Engineer: The target is the RelE/StbE replicon stabilization toxin: MKRVSVRLTPEAEKIYESLISKASHSKQEETILNAFHQKIELIKNDVHYGNPVAKRLIPSEYKTKYEVKNLFRVELPGFWRMLYTLTTGNPDIDTLVIVIDIIDHKKYDKVFGYKR

The starting nanobody is: QVQLVESGGGLVQAGGSLRLSCAASGRISRLNVMGWYRQAPGKQRELVAAIRYKDYTDYGDFVKGRFTISRGNAKNTVYLQMNSLSVEDTAVYYCAASTRVQFPKGGNDTDAFQYWGQGTQVTVSS

The two are predicted to dock like this:
Amino acid sequence: MKRVSVRLTPEAEKIYESLISKASHSKQEETILNAFHQKIELIKNDVHYGNPVAKRLIPSEYKTKYEVKNLFRVELPGFWRMLYTLTTGNPDIDTLVIVIDIIDHKKYDKVFGYKR
Amino acid sequence: QVQLVESGGGLVQAGGSLRLSCAASGRISRLNVMGWYRQAPGKQRELVAAIRYKDYTDYGDFVKGRFTISRGNAKNTVYLQMNSLSVEDTAVYYCAASTRVQFPKGGNDTDAFQYWGQGTQVTVSS
Repeated sequence: MKRVSVRLTPEAEKIYESLISKASHSKQEETILNAFHQKIELIKNDVHYGNPVAKRLIPSEYKTKYEVKNLFRVELPGFWRMLYTLTTGNPDIDTLVIVIDIIDHKKYDKVFGYKR
Repeated sequence: QVQLVESGGGLVQAGGSLRLSCAASGRISRLNVMGWYRQAPGKQRELVAAIRYKDYTDYGDFVKGRFTISRGNAKNTVYLQMNSLSVEDTAVYYCAASTRVQFPKGGNDTDAFQYWGQGTQVTVSS
């Protein structure tokens, strides 16, 4: 059995916590949150589940702040996206998945530029 | 600083049931995950169960539907209902928690958990 763990950056955690807070009174955020959890399960079973982002298209912010060497994109409802990277785990984890960002359409365009 | 207090461990005959409880106290930010690990003599600590927001749960493969993790009405309290116990379930059971968001699968992702209880012994006799 492949040992996998999914963790979030501090920035991604803030967004996740915002979704949790809003989900109690918003169907849209509840739907996004539930889909996020489903995608986490898919990634735990196949860490290459997401669509790879070409290295030249990886935002420099991610490269400098998190030393990202690879990036994957997962679509979520409402034009939201989850972005994650794969890295070496520790002796107890074969693959560590780090969710770099969970972003809506507007923030995605800002981070990746207007055109991809 | 968060303190985790386990209770409910003890001696039980094979086929029996136990219910473990864990309550977090102290200076509490929201705990995004709480759960249980176990360690038998000579073995590595292994995930038994974890629970997160909206009752999203994970279980170790060895659980095979016999155990159920749930939240209590009290804030930051979790229970582990353990049914159909066998001698192979004999171990020290540790409550674990984190303010960080993580989703473990398999292995000993113990580095992901910030807080640990002192453990409660579960002994299953034949």

Analyst: All structures and binding effects here are computational predictions, not measurements.

Engineer: Numbering sequentially along each chain, the first round makes binder mutations Y56→S in CDR2 and P104→F in CDR3. What happens?

Analyst: The starting nanobody has no reliable pose, so the old contacts are unknown. The variant scores far above it and becomes the template. S56 makes no consistent contact, while F104's backbone hydrogen-bonds to target K44. Removing proline may let the loop fit the target, but neither mutation is tested alone.

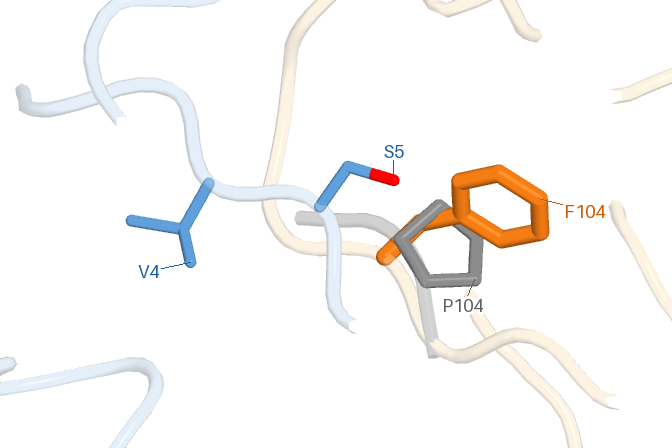
P104→F near target V4 and S5, with the old side chain gray, the new one orange and target residues blue. Only one of the repeated predictions is pictured each time, with dashes for its possible hydrogen bonds; the discussion ignores those that don't recur across predictions.

Engineer: What about D111→Y in CDR3?

Analyst: D111 only grazes target R7 and N90. Predicted binding is essentially unchanged, so the template stays. Tyrosine rests on the target's N90–D92 loop, and binder D109 and T110 gain hydrogen bonds there. This loop may be too exposed for the added contacts to matter.

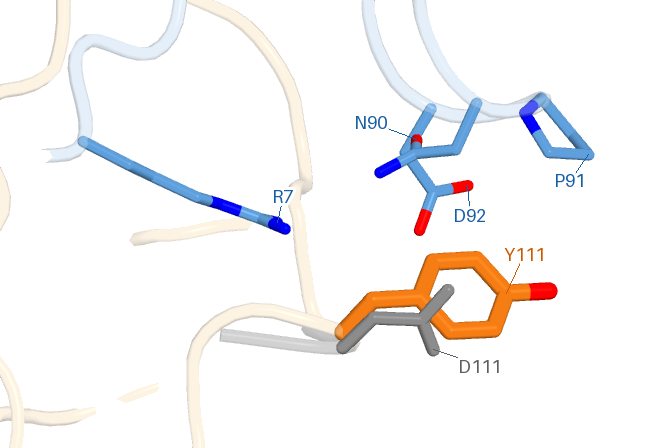
D111→Y beside target R7, N90, P91 and D92.

Engineer: And V101→H, also in CDR3?

Analyst: V101 sits against target L8, E13 and Y16, with a backbone hydrogen bond to E13. The variant underperforms badly in silico and is dropped. It can no longer be placed reliably, perhaps because polar histidine suits this partly hydrophobic patch poorly.

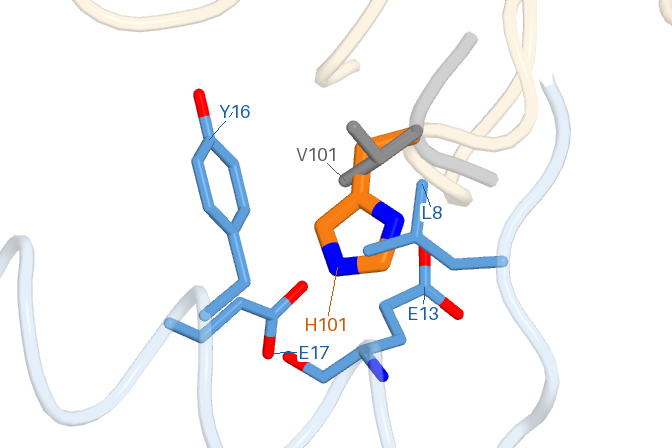
V101→H laid onto the template's pose, near target L8, E13, Y16 and E17.

Engineer: How do F103→Y and F104→I fare together in that loop?

Analyst: F103 pairs backbones with target V6 and nestles among V6, L8, Y16, F36, H37 and I40. F104's backbone bonds to target K44. Predicted binding is sharply reduced, so both phenylalanines stay. No dependable pose emerges. Burying tyrosine's hydroxyl could be costly, or branched isoleucine could distort the loop.

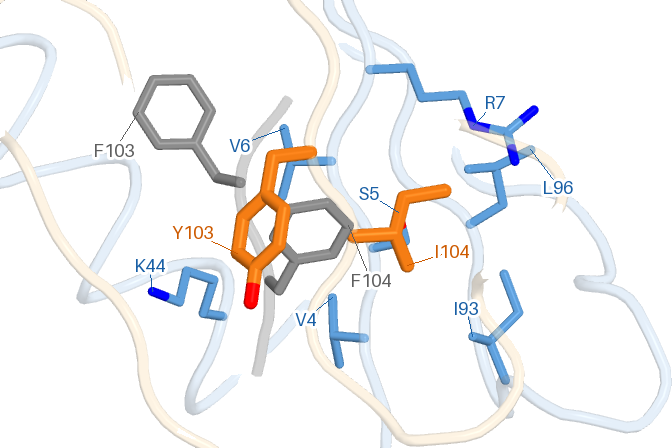
F103→Y and F104→I laid onto the template's pose, near target V4–R7 and K44.

Engineer: What does N32→R do in CDR1?

Analyst: N32 hydrogen-bonds to E17 on a target helix. The variant is expected to be a much stronger binder and becomes the template. Arginine lies against E17 and forms a salt bridge, while binder R30 loses its own bridge to that glutamate. Position 32 may be the better place from which to supply positive charge.

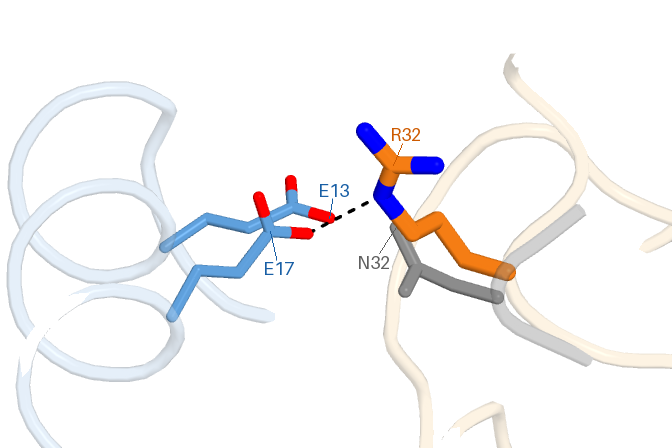
N32→R beside target E13 and E17.

Engineer: Back in CDR3, what about G107→E with N108→F?

Analyst: G107 brushes target R3 and D92, while N108 rests on D92 and pairs with its backbone. The pair scores far below the template and is discarded. E107 contacts target R3, and binder D109 gains a hydrogen bond to target N90, but F108 loses the backbone pairing and only skims target D92 and I93. Glycine and asparagine both accommodate tight turns, so either replacement might strain the loop.

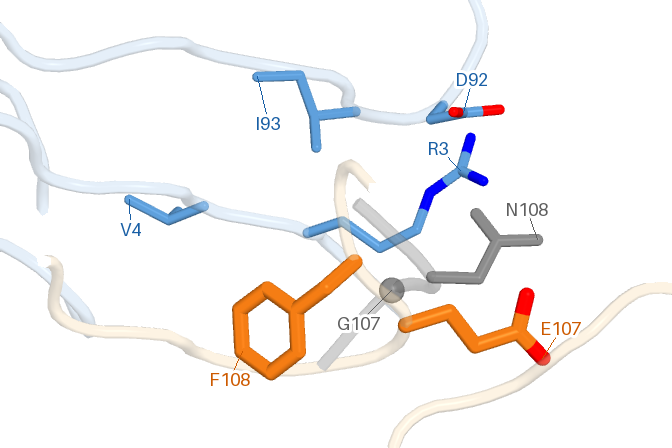
G107→E and N108→F near target R3, V4, D92 and I93.

Engineer: And T99→N in CDR3?

Analyst: T99 has only glancing contact with target E13. The variant scores about level with the template, which is retained. Asparagine hardly reaches E13 either, suggesting a peripheral position.

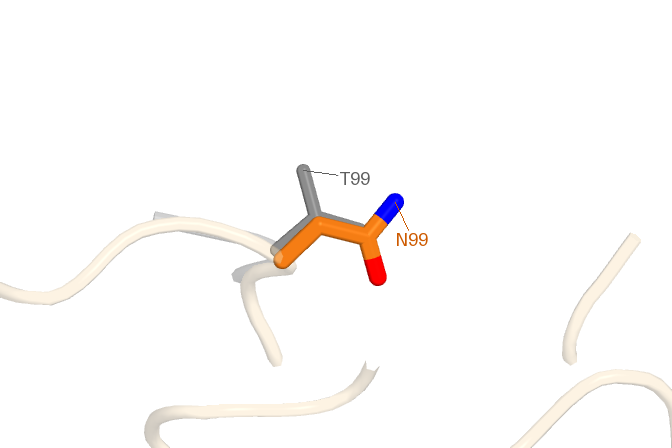
T99→N, with no target residue close enough to draw.

Engineer: What comes of Q102→S, further along the loop?

Analyst: Q102 lies against target R7 and hydrogen-bonds to it. Predicted binding is improved, making this the template. Serine only brushes target V6 and R7, but binder V101 gains packing against target L8, and binder D111 gains a hydrogen bond to target N90. A smaller side chain may let its neighbors settle better.

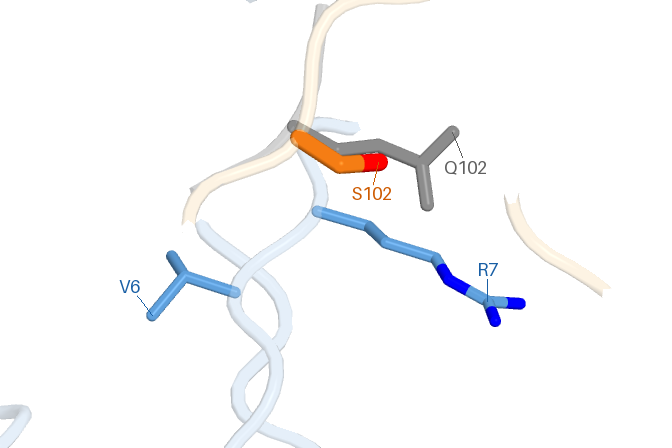
Q102→S beside target V6 and R7.

Engineer: How does the binder respond to V101→W?

Analyst: Valine contacts target L8, E13 and Y16, its backbone bonded to E13. Predicted binding is about the same, so valine stays. Tryptophan keeps the backbone bond, spreads over target E13, Y16, E17 and I20, and hydrogen-bonds to E17. Binder R100 and N108 gain contacts, while R32 loses its packing against target E17. Gains and losses may cancel, and size alone seems unlikely to explain the histidine result.

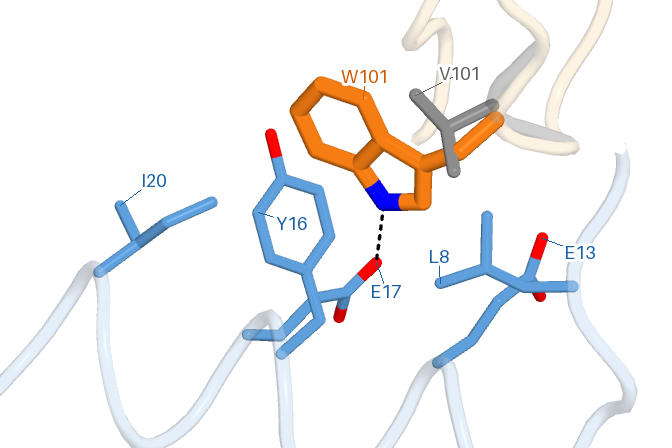
V101→W among target L8, E13, Y16, E17 and I20.

Engineer: What about K105→N with G107→W in CDR3?

Analyst: K105 pairs backbones with target V4, lies along K44 and N45, and hydrogen-bonds to N45. G107 grazes target R3, D92 and I93. This variant is expected to be a much weaker binder and is set aside. N105 keeps the pairing and bonds to the backbones of target K2, V4 and K44, while W107 covers target R3–S5 and I93. The target N45 contacts disappear, as does binder D111's bond to target N90. With so much gained, contacts alone don't explain the drop, though loop strain might.

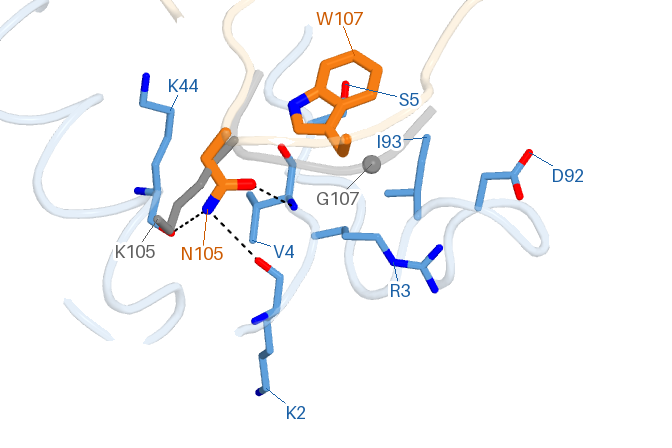
K105→N and G107→W near target K2–S5, K44, D92 and I93.

Engineer: And K105→D with G106→Y, in the same stretch?

Analyst: K105 engages target V4, K44 and N45 as before, and G106 just reaches target R3. The combination falls far below the template in silico and is not kept. Its pose is too uncertain to read. Reversing the charge, shortening the side chain or losing glycine's flexibility could each contribute.

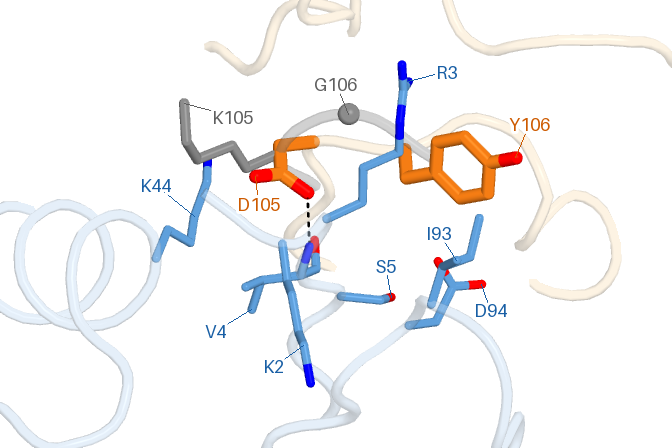
K105→D and G106→Y with target K2–S5, K44, I93 and D94.

Engineer: What follows from R100→I with F104→W in CDR3?

Analyst: R100 forms a salt bridge with target E13, rests on P10 and bonds to L8's backbone. F104's backbone bonds to target K44. Predicted binding is greatly reduced, and the template stands. I100 scarcely reaches target E13, and binder V101 loses its packing on target L8 and its bond to E13. W104 keeps its backbone bond and adds contact with target S5. Losing arginine's polar network is a plausible cause, but tryptophan's share cannot be separated.

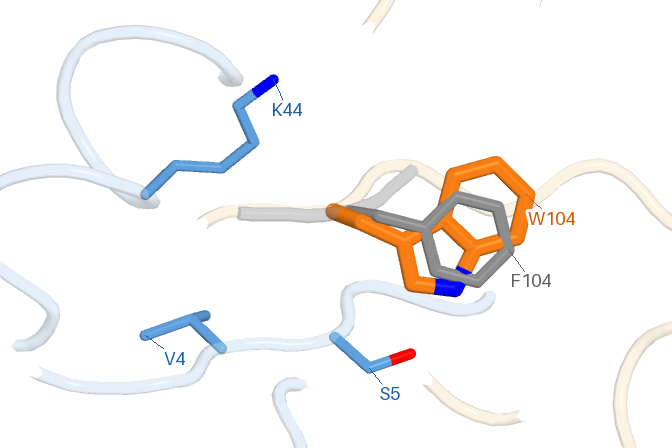
F104→W beside target V4, S5 and K44.

Engineer: How about N108→T with D109→N in that loop?

Analyst: N108 leans on target D92. D109 salt-bridges to target R7, hydrogen-bonds to S5, and sits against S5 and I93. The variant underperforms in silico and is dropped. T108 adds a hydrogen bond to target D92, but N109 makes only faint contacts. Binder D111 picks up a bridge to target R7, while R100 and K105 lose packing on target P10 and N45, respectively. The lost charge at 109 may matter, though this round doesn't isolate it.

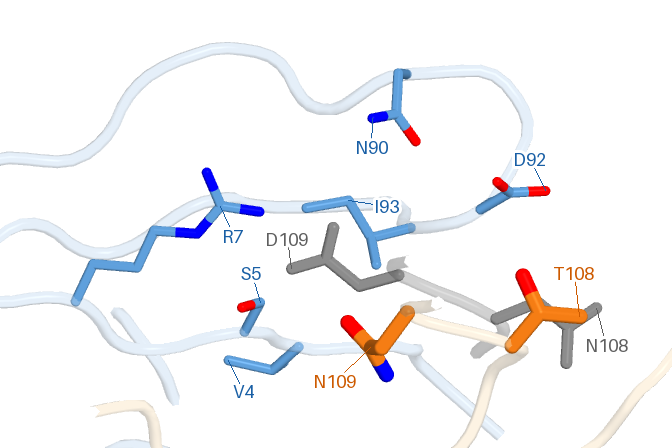
N108→T and D109→N near target S5, R7, N90, D92 and I93.

Engineer: What does S102→W do in CDR3?

Analyst: Serine lightly touches target V6 and R7. Tryptophan scores far below it, so serine remains. The ring presses against target R7, and binder D111 loses its bond to target N90. Alongside the glutamine comparison, this suggests that bulk here keeps the loop from seating well.

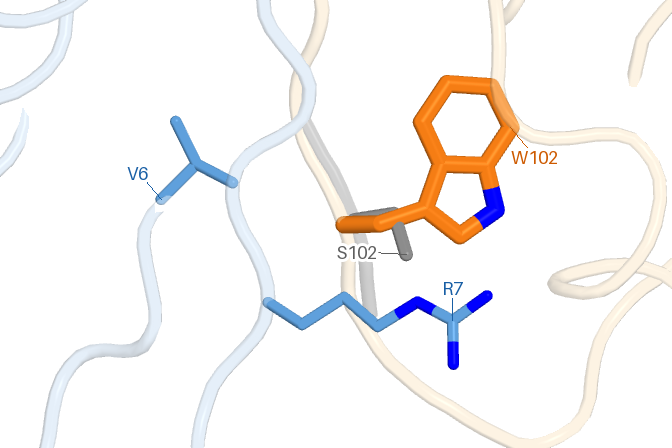
S102→W beside target V6 and R7.

Engineer: And binder D109→P?

Analyst: Aspartate engages target S5, R7 and I93, as before. A weaker binder is expected, so the template stays. Proline only skims target S5, D92 and I93. Binder N108 pairs backbones with target D92 and binder D111 bridges to target R7, while R100 loses packing on target P10. Both replacements at 109 give up aspartate's salt bridge and hydrogen bond, which D111 apparently cannot make up for.

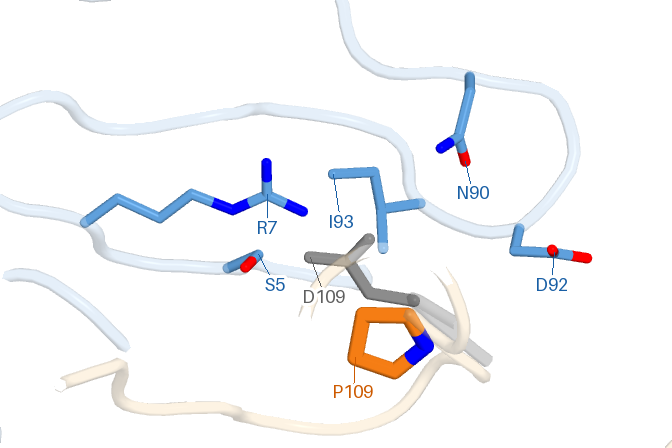
D109→P near target S5, R7, N90, D92 and I93.

Engineer: Which design is best overall?

Analyst: The one carrying N32→R, Y56→S, Q102→S and P104→F, which has a confidently predicted interface and far outperforms the start in silico: QVQLVESGGGLVQAGGSLRLSCAASGRISRLRVMGWYRQAPGKQRELVAAIRYKDSTDYGDFVKGRFTISRGNAKNTVYLQMNSLSVEDTAVYYCAASTRVSFFKGGNDTDAFQYWGQGTQVTVSS

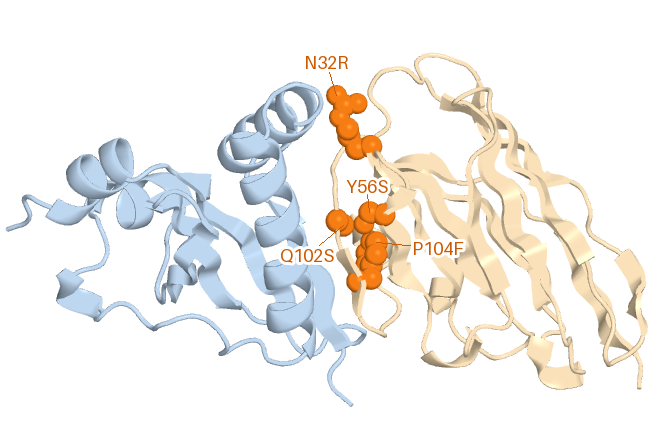
The final complex, with the target pale blue, the binder pale orange and side chains that differ from the start as orange spheres.

Engineer: What does this target want from a binder?

Analyst: The predictions favor a CDR3 that runs along the target's V4–V6 strand, pairing backbones through binder 103 and 105. Phenylalanine at 103 meets target V6, H37 and I40, and long lysine at 105 reaches target N45. Position 101 suits a hydrophobic side chain, either valine or tryptophan.

Around that core, they favor complementary charges: binder R32 for target E17, R100 for target E13, and D109 for target R7. Binder Y53 also contacts target I20, and D58 bridges to target K44 despite lying near target E41, though neither binder position is varied.

They also favor a small residue at binder 102 and keeping S56 with F104. They argue against histidine at 101, bulk at 102 and proline at 109. Paired mutations suggest, less firmly, avoiding a hydroxyl on 103, lost charge at 100 or 105, and replacing the glycines at 106 and 107. Added contacts alone do not reliably improve predicted binding.